Client: What is the target?

Consultant: A DUF4166 domain-containing protein from Lysobacter, possibly just one domain of it.

Client: My binder is a helical minibinder of 94 residues.

The target sequence is: MDRILSITLFQRLLGAEFFHLAPAIKELHGRHGDFRHAGVASVRRGRGPLKALLARIAGLPPTMEDAPIEVRFNSTADGEVWRRRFGTAAMQSRLRAGDGLLVERLGPCTFGIRLVRIGKELAWTVERARLFGIMQLPATLFDGVRCRESEDEAGRYRFFVEARLPVIGLLIRYEGWLQPADAVTAG

The starting design is: NEIIEEYEEILKEYEKQIEELEKEAKKVEFKGSEEEKEEFNMVRSLFYMFSDGFKKFLEKARENGEIDEEEAEEFLKALKLMLEELAELIKKSE

This is the structural model for those sequences.
Amino acid sequence: MDRILSITLFQRLLGAEFFHLAPAIKELHGRHGDFRHAGVASVRRGRGPLKALLARIAGLPPTMEDAPIEVRFNSTADGEVWRRRFGTAAMQSRLRAGDGLLVERLGPCTFGIRLVRIGKELAWTVERARLFGIMQLPATLFDGVRCRESEDEAGRYRFFVEARLPVIGLLIRYEGWLQPADAVTAG
Amino acid sequence: NEIIEEYEEILKEYEKQIEELEKEAKKVEFKGSEEEKEEFNMVRSLFYMFSDGFKKFLEKARENGEIDEEEAEEFLKALKLMLEELAELIKKSE
């Protein structure tokens, strides 16, 4: 058993930068094995039937305000699985390292993401994307994607994700906070 | 190969469904707003783009002798959602 000697995916990708992140971010990305965080999130979908279709194809959650969110993580030496639940809507992604990037497989999409530390916060910058593993998407589609992690005044992990498509505008925005969720119920 | 052939048959069924929806749209003189007509054409175009992509995906799977079924299922899910949206657009325009 070498679990104590293993570093997490995010520690590998960020190296020394990891240790300058806010405590709540380090806590989430420094955990191994199976664990849960829970909190509250709000989701805003862009308007219009085409954006609704694109969001459904990508497996994105519907509009909801102050809804419960749970994220179940499986973190191993080979990568991570994130199972997010916004209210009743599920969204799963698989994460690994590749070419110095965070590679995230979410629904039909595979993203190559550069992790950038900004102060104590963490930004996810999409550098490339493939659809269905074979269709390269134009890089300019992702100029309007902002993904940021931070720590709020209460010391909680916070996330902000906004995806705006060229010309047609907002596809989705979601934000909220998470904290470690105890699996023990009675006791 | 038998799994790939099953996926090809499903794609043929979906292609048959879009052809039927296109005929239905023409027969009833699709009466939606210009915005709804444009959406119909955009979703139809997206369907054919993804359908062509899926054919290439299956060709590559044959060459490699293996198929990522999770990706295949995501392809088919996307095509089915597009068919459902096209059907809804016709229904709303009636």
């Amino acid at each position: 058993m070498d679990r104590i000697l293993s570093i997490t995916l995010f520690q590998r990708l960020l190296g020394a930068e990891f240790f300058h992140l806010a405590p709540a971010i380090k806590e989430l990305h420094g955990r191994h094995g199976d664990f849960r965080h829970a909190g509250v999130a709000s989701v805003r979908r862009g308007r219009g039937p085409l954006k609704a279709l694109l969001a459904r194809i990508a497996g994105l959650p519907p509009t909801m305000e102050d809804a419960p969110i749970e994220v179940r993580f499986n973190s191993t030496a080979d990568g991570e699985v994130w199972r997010r639940r916004f209210g009743t809507a599920a969204m799963q992604s698989r994460l690994r390292a590749g070419d110095g990037l965070l590679v995230e497989r979410l629904g039909p999409c595979t993203f190559g993401i550069r992790l950038v530390r900004i102060g104590k916060e963490l930004a996810w910058t999409v550098e490339r994307a493939r659809l269905f593993g074979i269709m390269q998407l134009p890089a300019t589609l992702f100029d309007g994607v902002r993904c940021r992690e931070s720590e709020d005044e209460a010391g909680r992990y916070r996330f902000f994700v906004e995806a705006r498509l060229p010309v047609i505008g907002l596809l989705i925005r979601y934000e909220g906070w998470l904290q470690p969720a105890d699996a023990v119920t009675a006791g | 190969n038998e799994i790939i052939e099953e996926y090809e048959e499903i794609l043929k069924e979906y292609e048959k469904q879009i052809e039927e929806l296109e005929k239905e749209a023409k027969k009833v003189e699709f009466k939606g707003s210009e915005e709804e007509k444009e959406e119909f054409n955009m979703v139809r175009s997206l369907f054919y783009m993804f359908s062509d992509g899926f054919k290439k995906f299956l060709e590559k799977a044959r060459e490699n002798g293996e198929i990522d079924e999770e990706e295949a299922e995501e392809f088919l899910k996307a095509l089915k959602l597009m068919l459902e949206e096209l059907a809804e657009l016709i229904k709303k325009s009636e």

Where is the site?

Consultant: It spans the target's helical stretch from Pro49 to Ile57, strand residues Arg94, Arg105, Ile134 and Met135, and loop residues Gly107, Pro108, Phe132 and Gly133. The binder faces it with helices 2 and 3. All structures and binding effects here are computed, not measured in a laboratory.

Client: Every replacement is in the binder, and the starting design is the first running best. Gly53, in helix 2, grazes the target's Ile134 and Met135. Is glycine 53 to leucine expected to enhance or reduce affinity?

Consultant: Expected to do neither, so glycine stays. Leucine packs against both residues, apparently fitting without adding much.

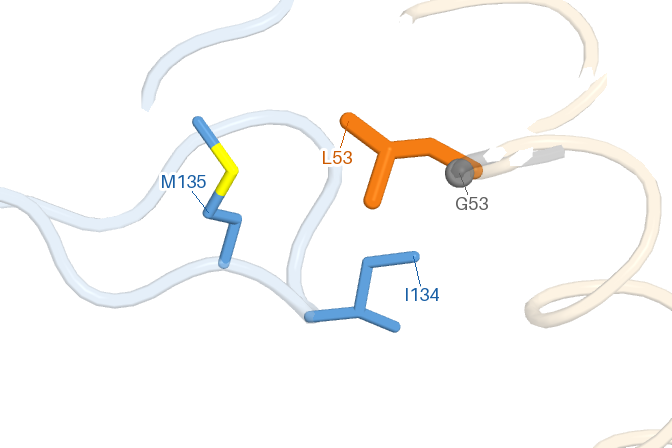
Glycine 53 to leucine beside Ile134 and Met135, with the old side chain gray, the new one orange and target residues blue. Only one of the repeated predictions is pictured each time, with dashes for its possible hydrogen bonds; the text counts only contacts that most of the models share.

Client: Phe50, in helix 2, rests on the target's Leu131 and Phe132. Would phenylalanine 50 to tyrosine raise or lower binding?

Consultant: Lower it sharply, the predictions say. No reliable bound arrangement emerges. The added hydroxyl may be hard to bury among these nonpolar side chains.

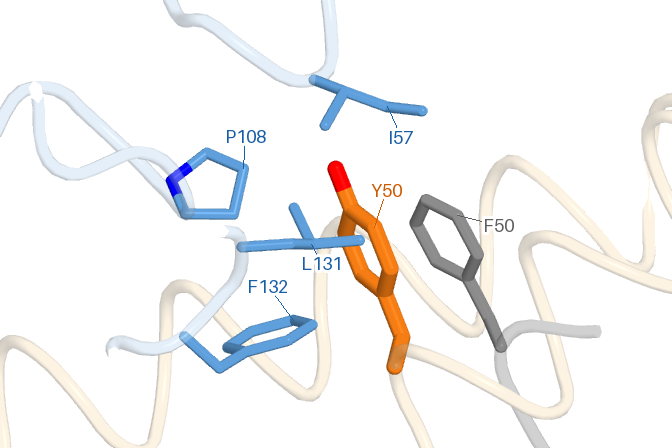
Phenylalanine 50 to tyrosine, with the target's Ile57, Pro108, Leu131 and Phe132.

Client: Take methionine 49 to leucine, glutamate 74 to tryptophan, glutamate 84 to aspartate and glutamate 85 to glutamine. On the target, Met49 brushes Met135, Glu74 lies against Gly107 and Pro108, Glu84 forms a salt bridge with Arg56, and Glu85 touches Leu53. Stronger or weaker?

Consultant: Predicted weaker, with the binder's placement uncertain. Tryptophan might crowd the loop, or aspartate fall short of Arg56, but no single replacement can be blamed.

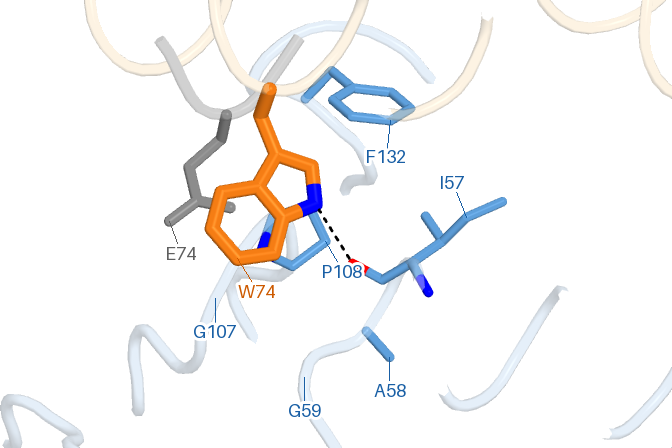
Glutamate 74 to tryptophan, near the target's Ile57, Gly107, Pro108 and Phe132.

Client: Met82, in helix 3, packs against the target's Leu53 and Ile57. What is your verdict on methionine 82 to phenylalanine?

Consultant: Very unfavourable; predicted binding drops steeply, and the complex has no dependable geometry. A rigid ring probably lacks room against the target's helix.

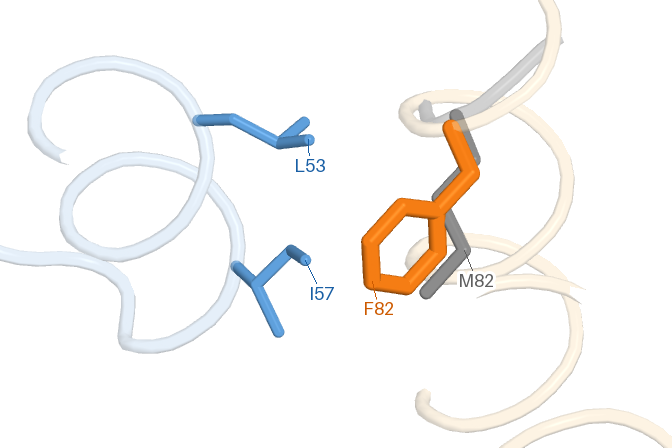
Methionine 82 to phenylalanine, with the target's Leu53 and Ile57.

Client: Neighbouring Leu81 lies on the target's Arg56 and Ile57. Claim: leucine 81 to serine makes a better binder. Agree or disagree?

Consultant: Disagree; it is predicted to bind worse, without a clear docking position. Small, polar serine presumably cannot cover Ile57 and the arginine's hydrocarbon stem as leucine does.

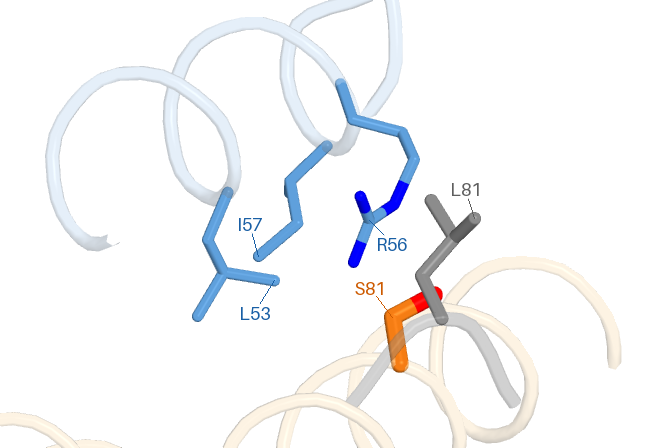
Leucine 81 to serine, with the target's Leu53, Arg56 and Ile57.

Client: Consider phenylalanine 57 to isoleucine, glutamate 74 to arginine, phenylalanine 75 to leucine and glutamate 84 to aspartate. On the target, Phe57 skims Phe132 and Ile134, Glu74 meets Gly107 and Pro108, Phe75 contacts Phe132, and Glu84 pairs with Arg56. True or false: this mutant would outperform the running best.

Consultant: False, it is expected to underperform, and how it sits is unresolved. Losing aromatic packing could hurt, as could a positive charge near the target's Arg105, but the effects are inseparable.

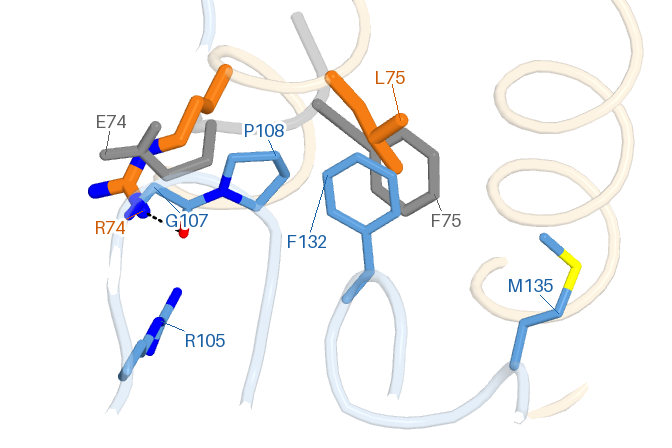
Glutamate 74 to arginine and phenylalanine 75 to leucine, near the target's Arg105, Gly107, Pro108 and Phe132.

Client: Back to Met82, against the target's Leu53 and Ile57. Is methionine 82 to alanine expected to enhance or reduce affinity?

Consultant: Expected to enhance it greatly, making this the running best. Alanine touches only Leu53, and the interface shifts. The binder's Val43 moves from the target's Leu53 to Pro49, Leu46 gains Leu53, Phe50 gains Ile57, and Glu85 leaves Leu53. Given the phenylalanine result, I infer that bulk here keeps the helices from settling together.

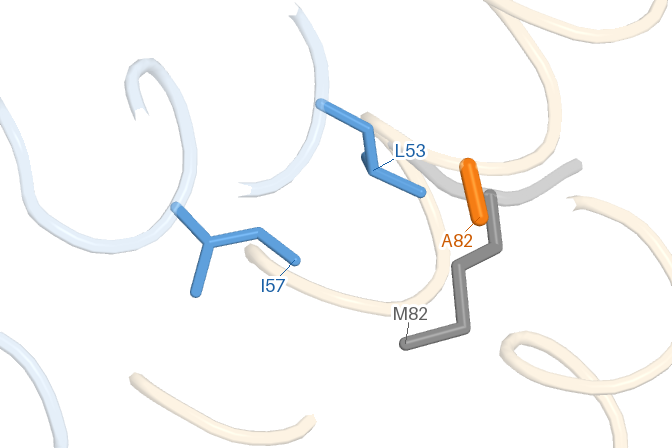
Methionine 82 to alanine, with the target's Leu53 and Ile57.

Client: Leu81 still covers the target's Arg56 and Ile57. Would leucine 81 to phenylalanine raise or lower binding?

Consultant: Lower it, by prediction. The ring touches the same residues, so contacts alone don't explain the loss. Since serine also loses, leucine's size and shape may matter.

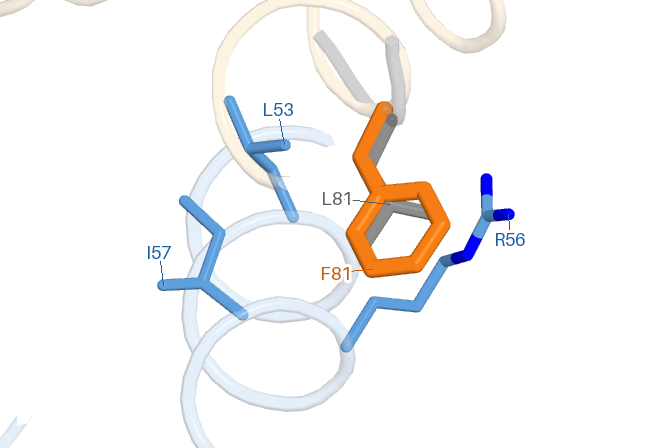
Leucine 81 to phenylalanine, with the target's Leu53, Arg56 and Ile57.

Client: Combine glutamate 39 to tryptophan, glutamate 74 to methionine, phenylalanine 75 to leucine and lysine 77 to glutamine. On the target, Glu39 touches Pro49; Glu74 meets Gly107, Pro108 and Phe132; Phe75 contacts Phe132; and Lys77 grazes Arg56 and Ile57. Stronger or weaker?

Consultant: Much weaker in the predictions, with no trustworthy complex. Disturbed packing around Phe132 is one possibility, though any of the replacements could contribute.

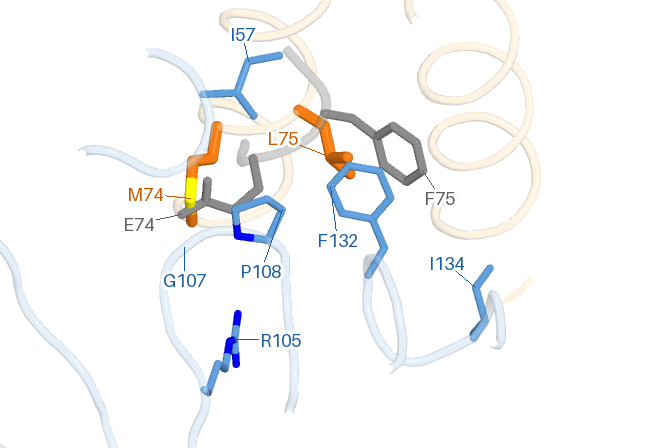
Glutamate 74 to methionine and phenylalanine 75 to leucine, near the target's Arg105, Pro108, Phe132 and Ile134.

Client: Glu71, in helix 3, packs against the target's Arg105 and Phe132 and forms a salt bridge with that arginine. Your verdict on glutamate 71 to asparagine?

Consultant: Favourable; predicted binding goes up, and this becomes the running best. Asparagine keeps the Phe132 packing and hydrogen-bonds to Arg105 and the Phe132 backbone. The shorter side chain seems to fit better beside the loop.

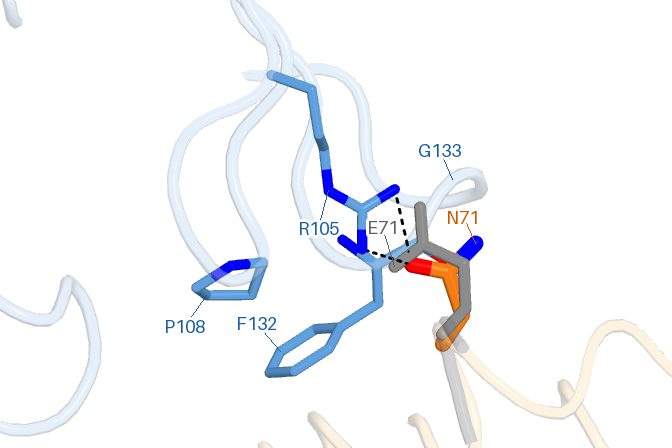
Glutamate 71 to asparagine, with the target's Arg105, Pro108, Phe132 and Gly133.

Client: Leu76, in helix 3, has no lasting target contact. Claim: leucine 76 to valine binds better. Agree or disagree?

Consultant: Disagree; it is predicted about equal, so leucine stays. Valine also sits clear of the target, which likely explains the tie.

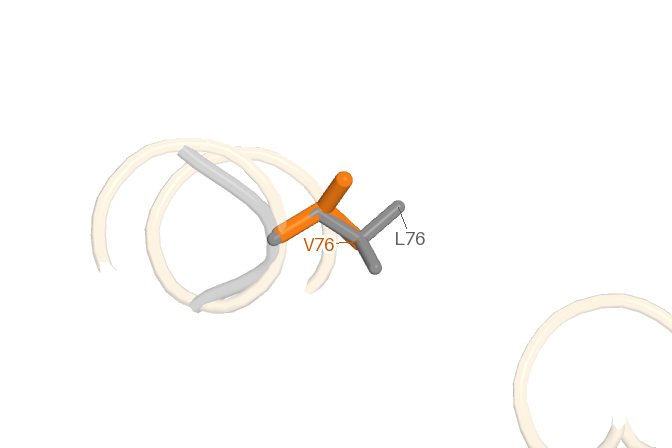
Leucine 76 to valine, with no target residue close enough to draw.

Client: Asn71 hydrogen-bonds to the target's Arg105 and Phe132 backbone, and packs on Phe132. True or false: asparagine 71 to aspartate would outperform the running best.

Consultant: False, they are expected to tie, and asparagine stays. Aspartate keeps the packing, trading the hydrogen bonds for a salt bridge with Arg105. That suggests short length matters more here than charge.

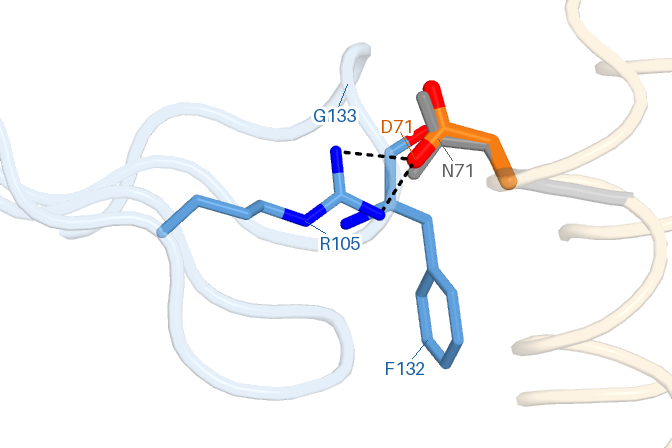
Asparagine 71 to aspartate, with the target's Arg105, Phe132 and Gly133.

Client: Glu39, in helix 2, touches the target's Pro49. Is glutamate 39 to arginine expected to enhance or reduce affinity?

Consultant: Expected to reduce it. Arginine still touches Pro49, so the contacts offer no explanation. Positive charge may simply suit this arginine-bearing site poorly.

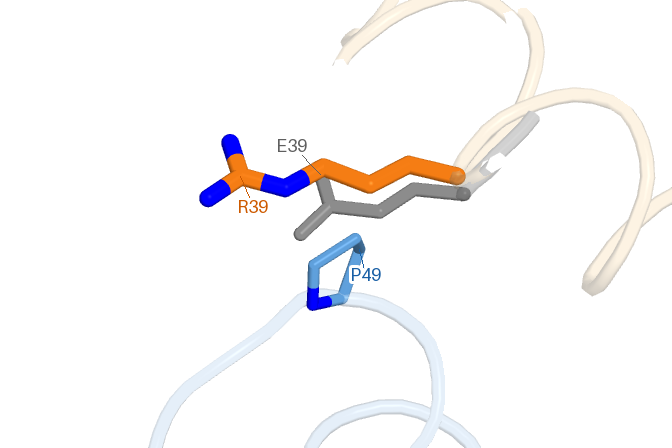
Glutamate 39 to arginine, with the target's Pro49.

Client: Take glutamate 9 to alanine, methionine 49 to phenylalanine, phenylalanine 50 to isoleucine and alanine 78 to serine. Glu9 and Met49 have no persistent target contact, Phe50 meets the target's Ile57 and Phe132, and Ala78 touches that same Ile57. Would these raise or lower binding?

Consultant: Raise it, by prediction, and all four pass into the running best. Phe49 reaches the target's Met135, Ile50 keeps only Phe132, and Ser78 touches both Ile57 and Phe132. Ala9, in helix 1, stays away. Packing around the hydrophobic patch may improve, but no replacement can be credited alone.

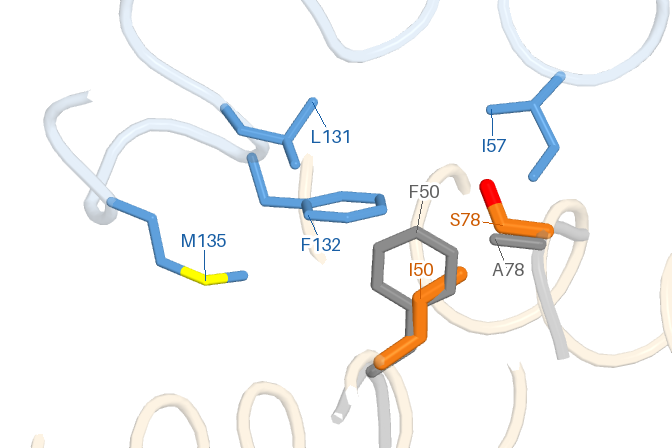
Alanine 78 to serine and phenylalanine 50 to isoleucine, with the target's Ile57, Leu131, Phe132 and Met135.

Client: Now glutamate 70 to aspartate, leucine 81 to arginine, glutamate 84 to lysine and glutamate 85 to alanine. On the target, Glu70 forms a salt bridge with Arg94, Leu81 covers Arg56 and Ile57, Glu84 and Glu85 pair with Arg56, and Glu85 also touches Pro49. Stronger or weaker?

Consultant: Predicted far weaker. Asp70 and Lys84 lose steady contact, and Ala85 just brushes Leu53. Arg81 packs on Arg56 and hydrogen-bonds to its backbone, but leaves Ile57. Losing those salt bridges while adding positive charge near Arg56 is the likely combined cause.

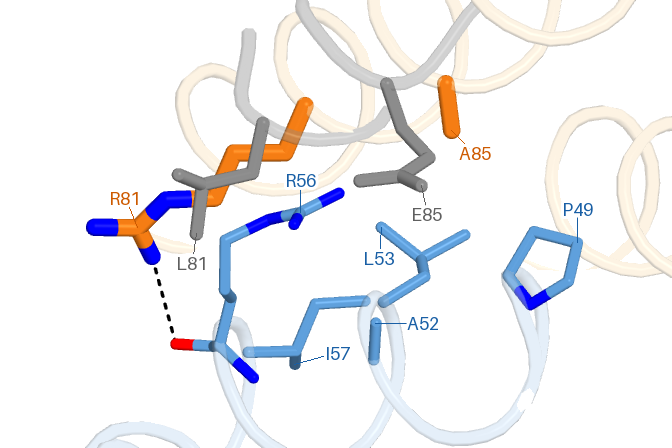
Leucine 81 to arginine and glutamate 85 to alanine, near the target's Pro49, Leu53, Arg56 and Ile57.

Client: Consider valine 43 to histidine, phenylalanine 57 to methionine, glutamate 74 to arginine and glutamate 85 to glutamine. On the target, Val43 touches Pro49; Phe57 meets Ile134; Glu74 lies on Gly107, Pro108 and Phe132; and Glu85 touches Pro49 and pairs with Arg56. Your verdict?

Consultant: Strongly unfavourable; predicted binding plunges, and the binder cannot be placed with confidence. Altered packing and lost negative charge may both contribute. Every mutant replacing Glu74 so far loses, though it never changes alone.

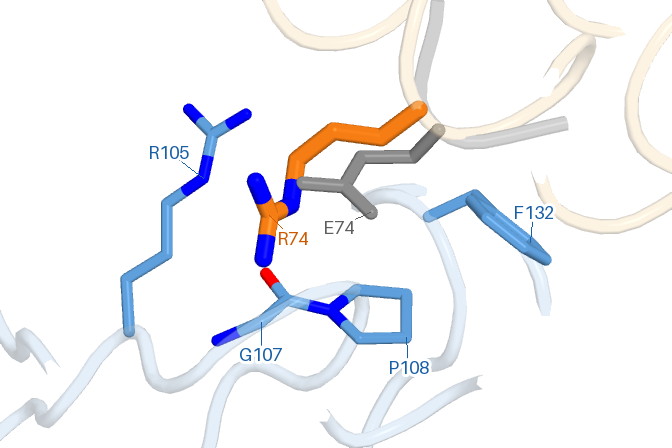
Glutamate 74 to arginine, with the target's Arg105, Gly107, Pro108 and Phe132.

Client: Leu46, in helix 2, packs against the target's Leu50, Leu53 and Leu54. Claim: leucine 46 to glutamine binds better. Agree or disagree?

Consultant: Disagree; it is modelled as about equal, so leucine stays. Glutamine keeps Leu50 and Leu53 but loses Leu54, while the binder's Glu70 gains contact with the target's Arg105. Glutamine's hydrocarbon portion may supply enough packing.

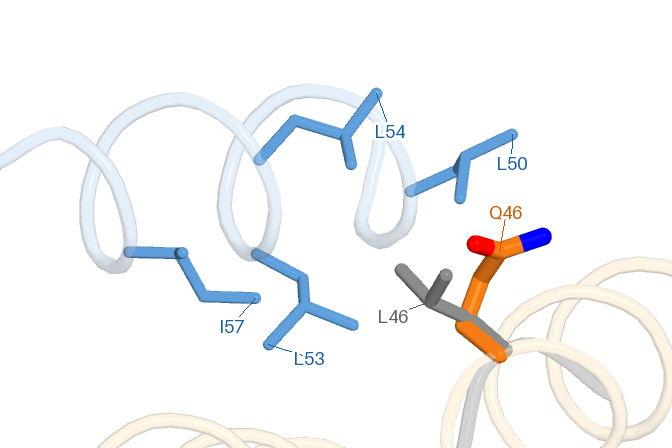
Leucine 46 to glutamine, with the target's Leu50, Leu53, Leu54 and Ile57.

Client: Glu70, in helix 3, forms a salt bridge with the target's Arg94. True or false: glutamate 70 to tyrosine would outperform the running best.

Consultant: False, the prediction is a tie, and glutamate stays. Tyrosine gives up the bridge, packs on the target's Arg105 and Gly107, and hydrogen-bonds to the Gly107 backbone. Meanwhile the binder's Asn71 loses its hydrogen bonds, and Phe75 leaves the target's Met135. Gains and losses appear to cancel.

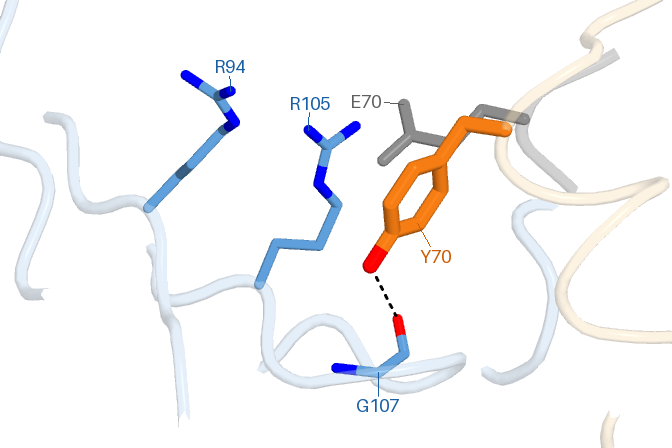
Glutamate 70 to tyrosine, with the target's Arg94, Arg105 and Gly107.

Client: Which design is best overall?

Consultant: The one carrying Ala9, Phe49, Ile50, Asn71, Ser78 and Ala82. It is predicted to bind far better than the start, with a confidently modelled interface.

Its sequence is: NEIIEEYEAILKEYEKQIEELEKEAKKVEFKGSEEEKEEFNMVRSLFYFISDGFKKFLEKARENGEIDEENAEEFLKSLKLALEELAELIKKSE

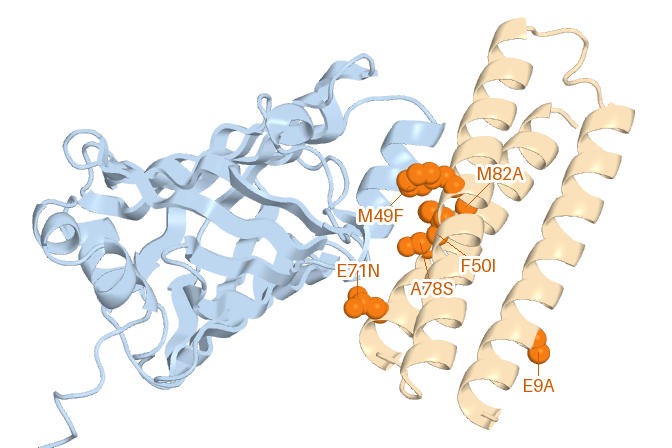
The final complex, with the target pale blue, the binder pale orange and side chains that differ from the start as orange spheres.

Client: So what does this target want from a binder?

Consultant: The predictions favor close, uncrowded packing. Against the target's helix, that means a small residue at binder position 82 and leucine at 81, with Val43 and Leu46 alongside, though 46 tolerates glutamine. The target's patch of Phe132, Ile134 and Met135 is met by the binder's nonpolar Phe49, Ile50, Phe57 and Phe75 and small Ser78, mostly supported only by combined replacements.

Around that core, they favor a short asparagine or aspartate at 71 for the target's Arg105, and glutamate over arginine at 39. Less certainly, they favor keeping Glu74 on the target's loops and Glu84 and Glu85 by its Arg56. Position 70 takes glutamate or tyrosine. They argue against bulk at 82, tyrosine at 50, serine or phenylalanine at 81, and probably added positive charge near the target's arginines.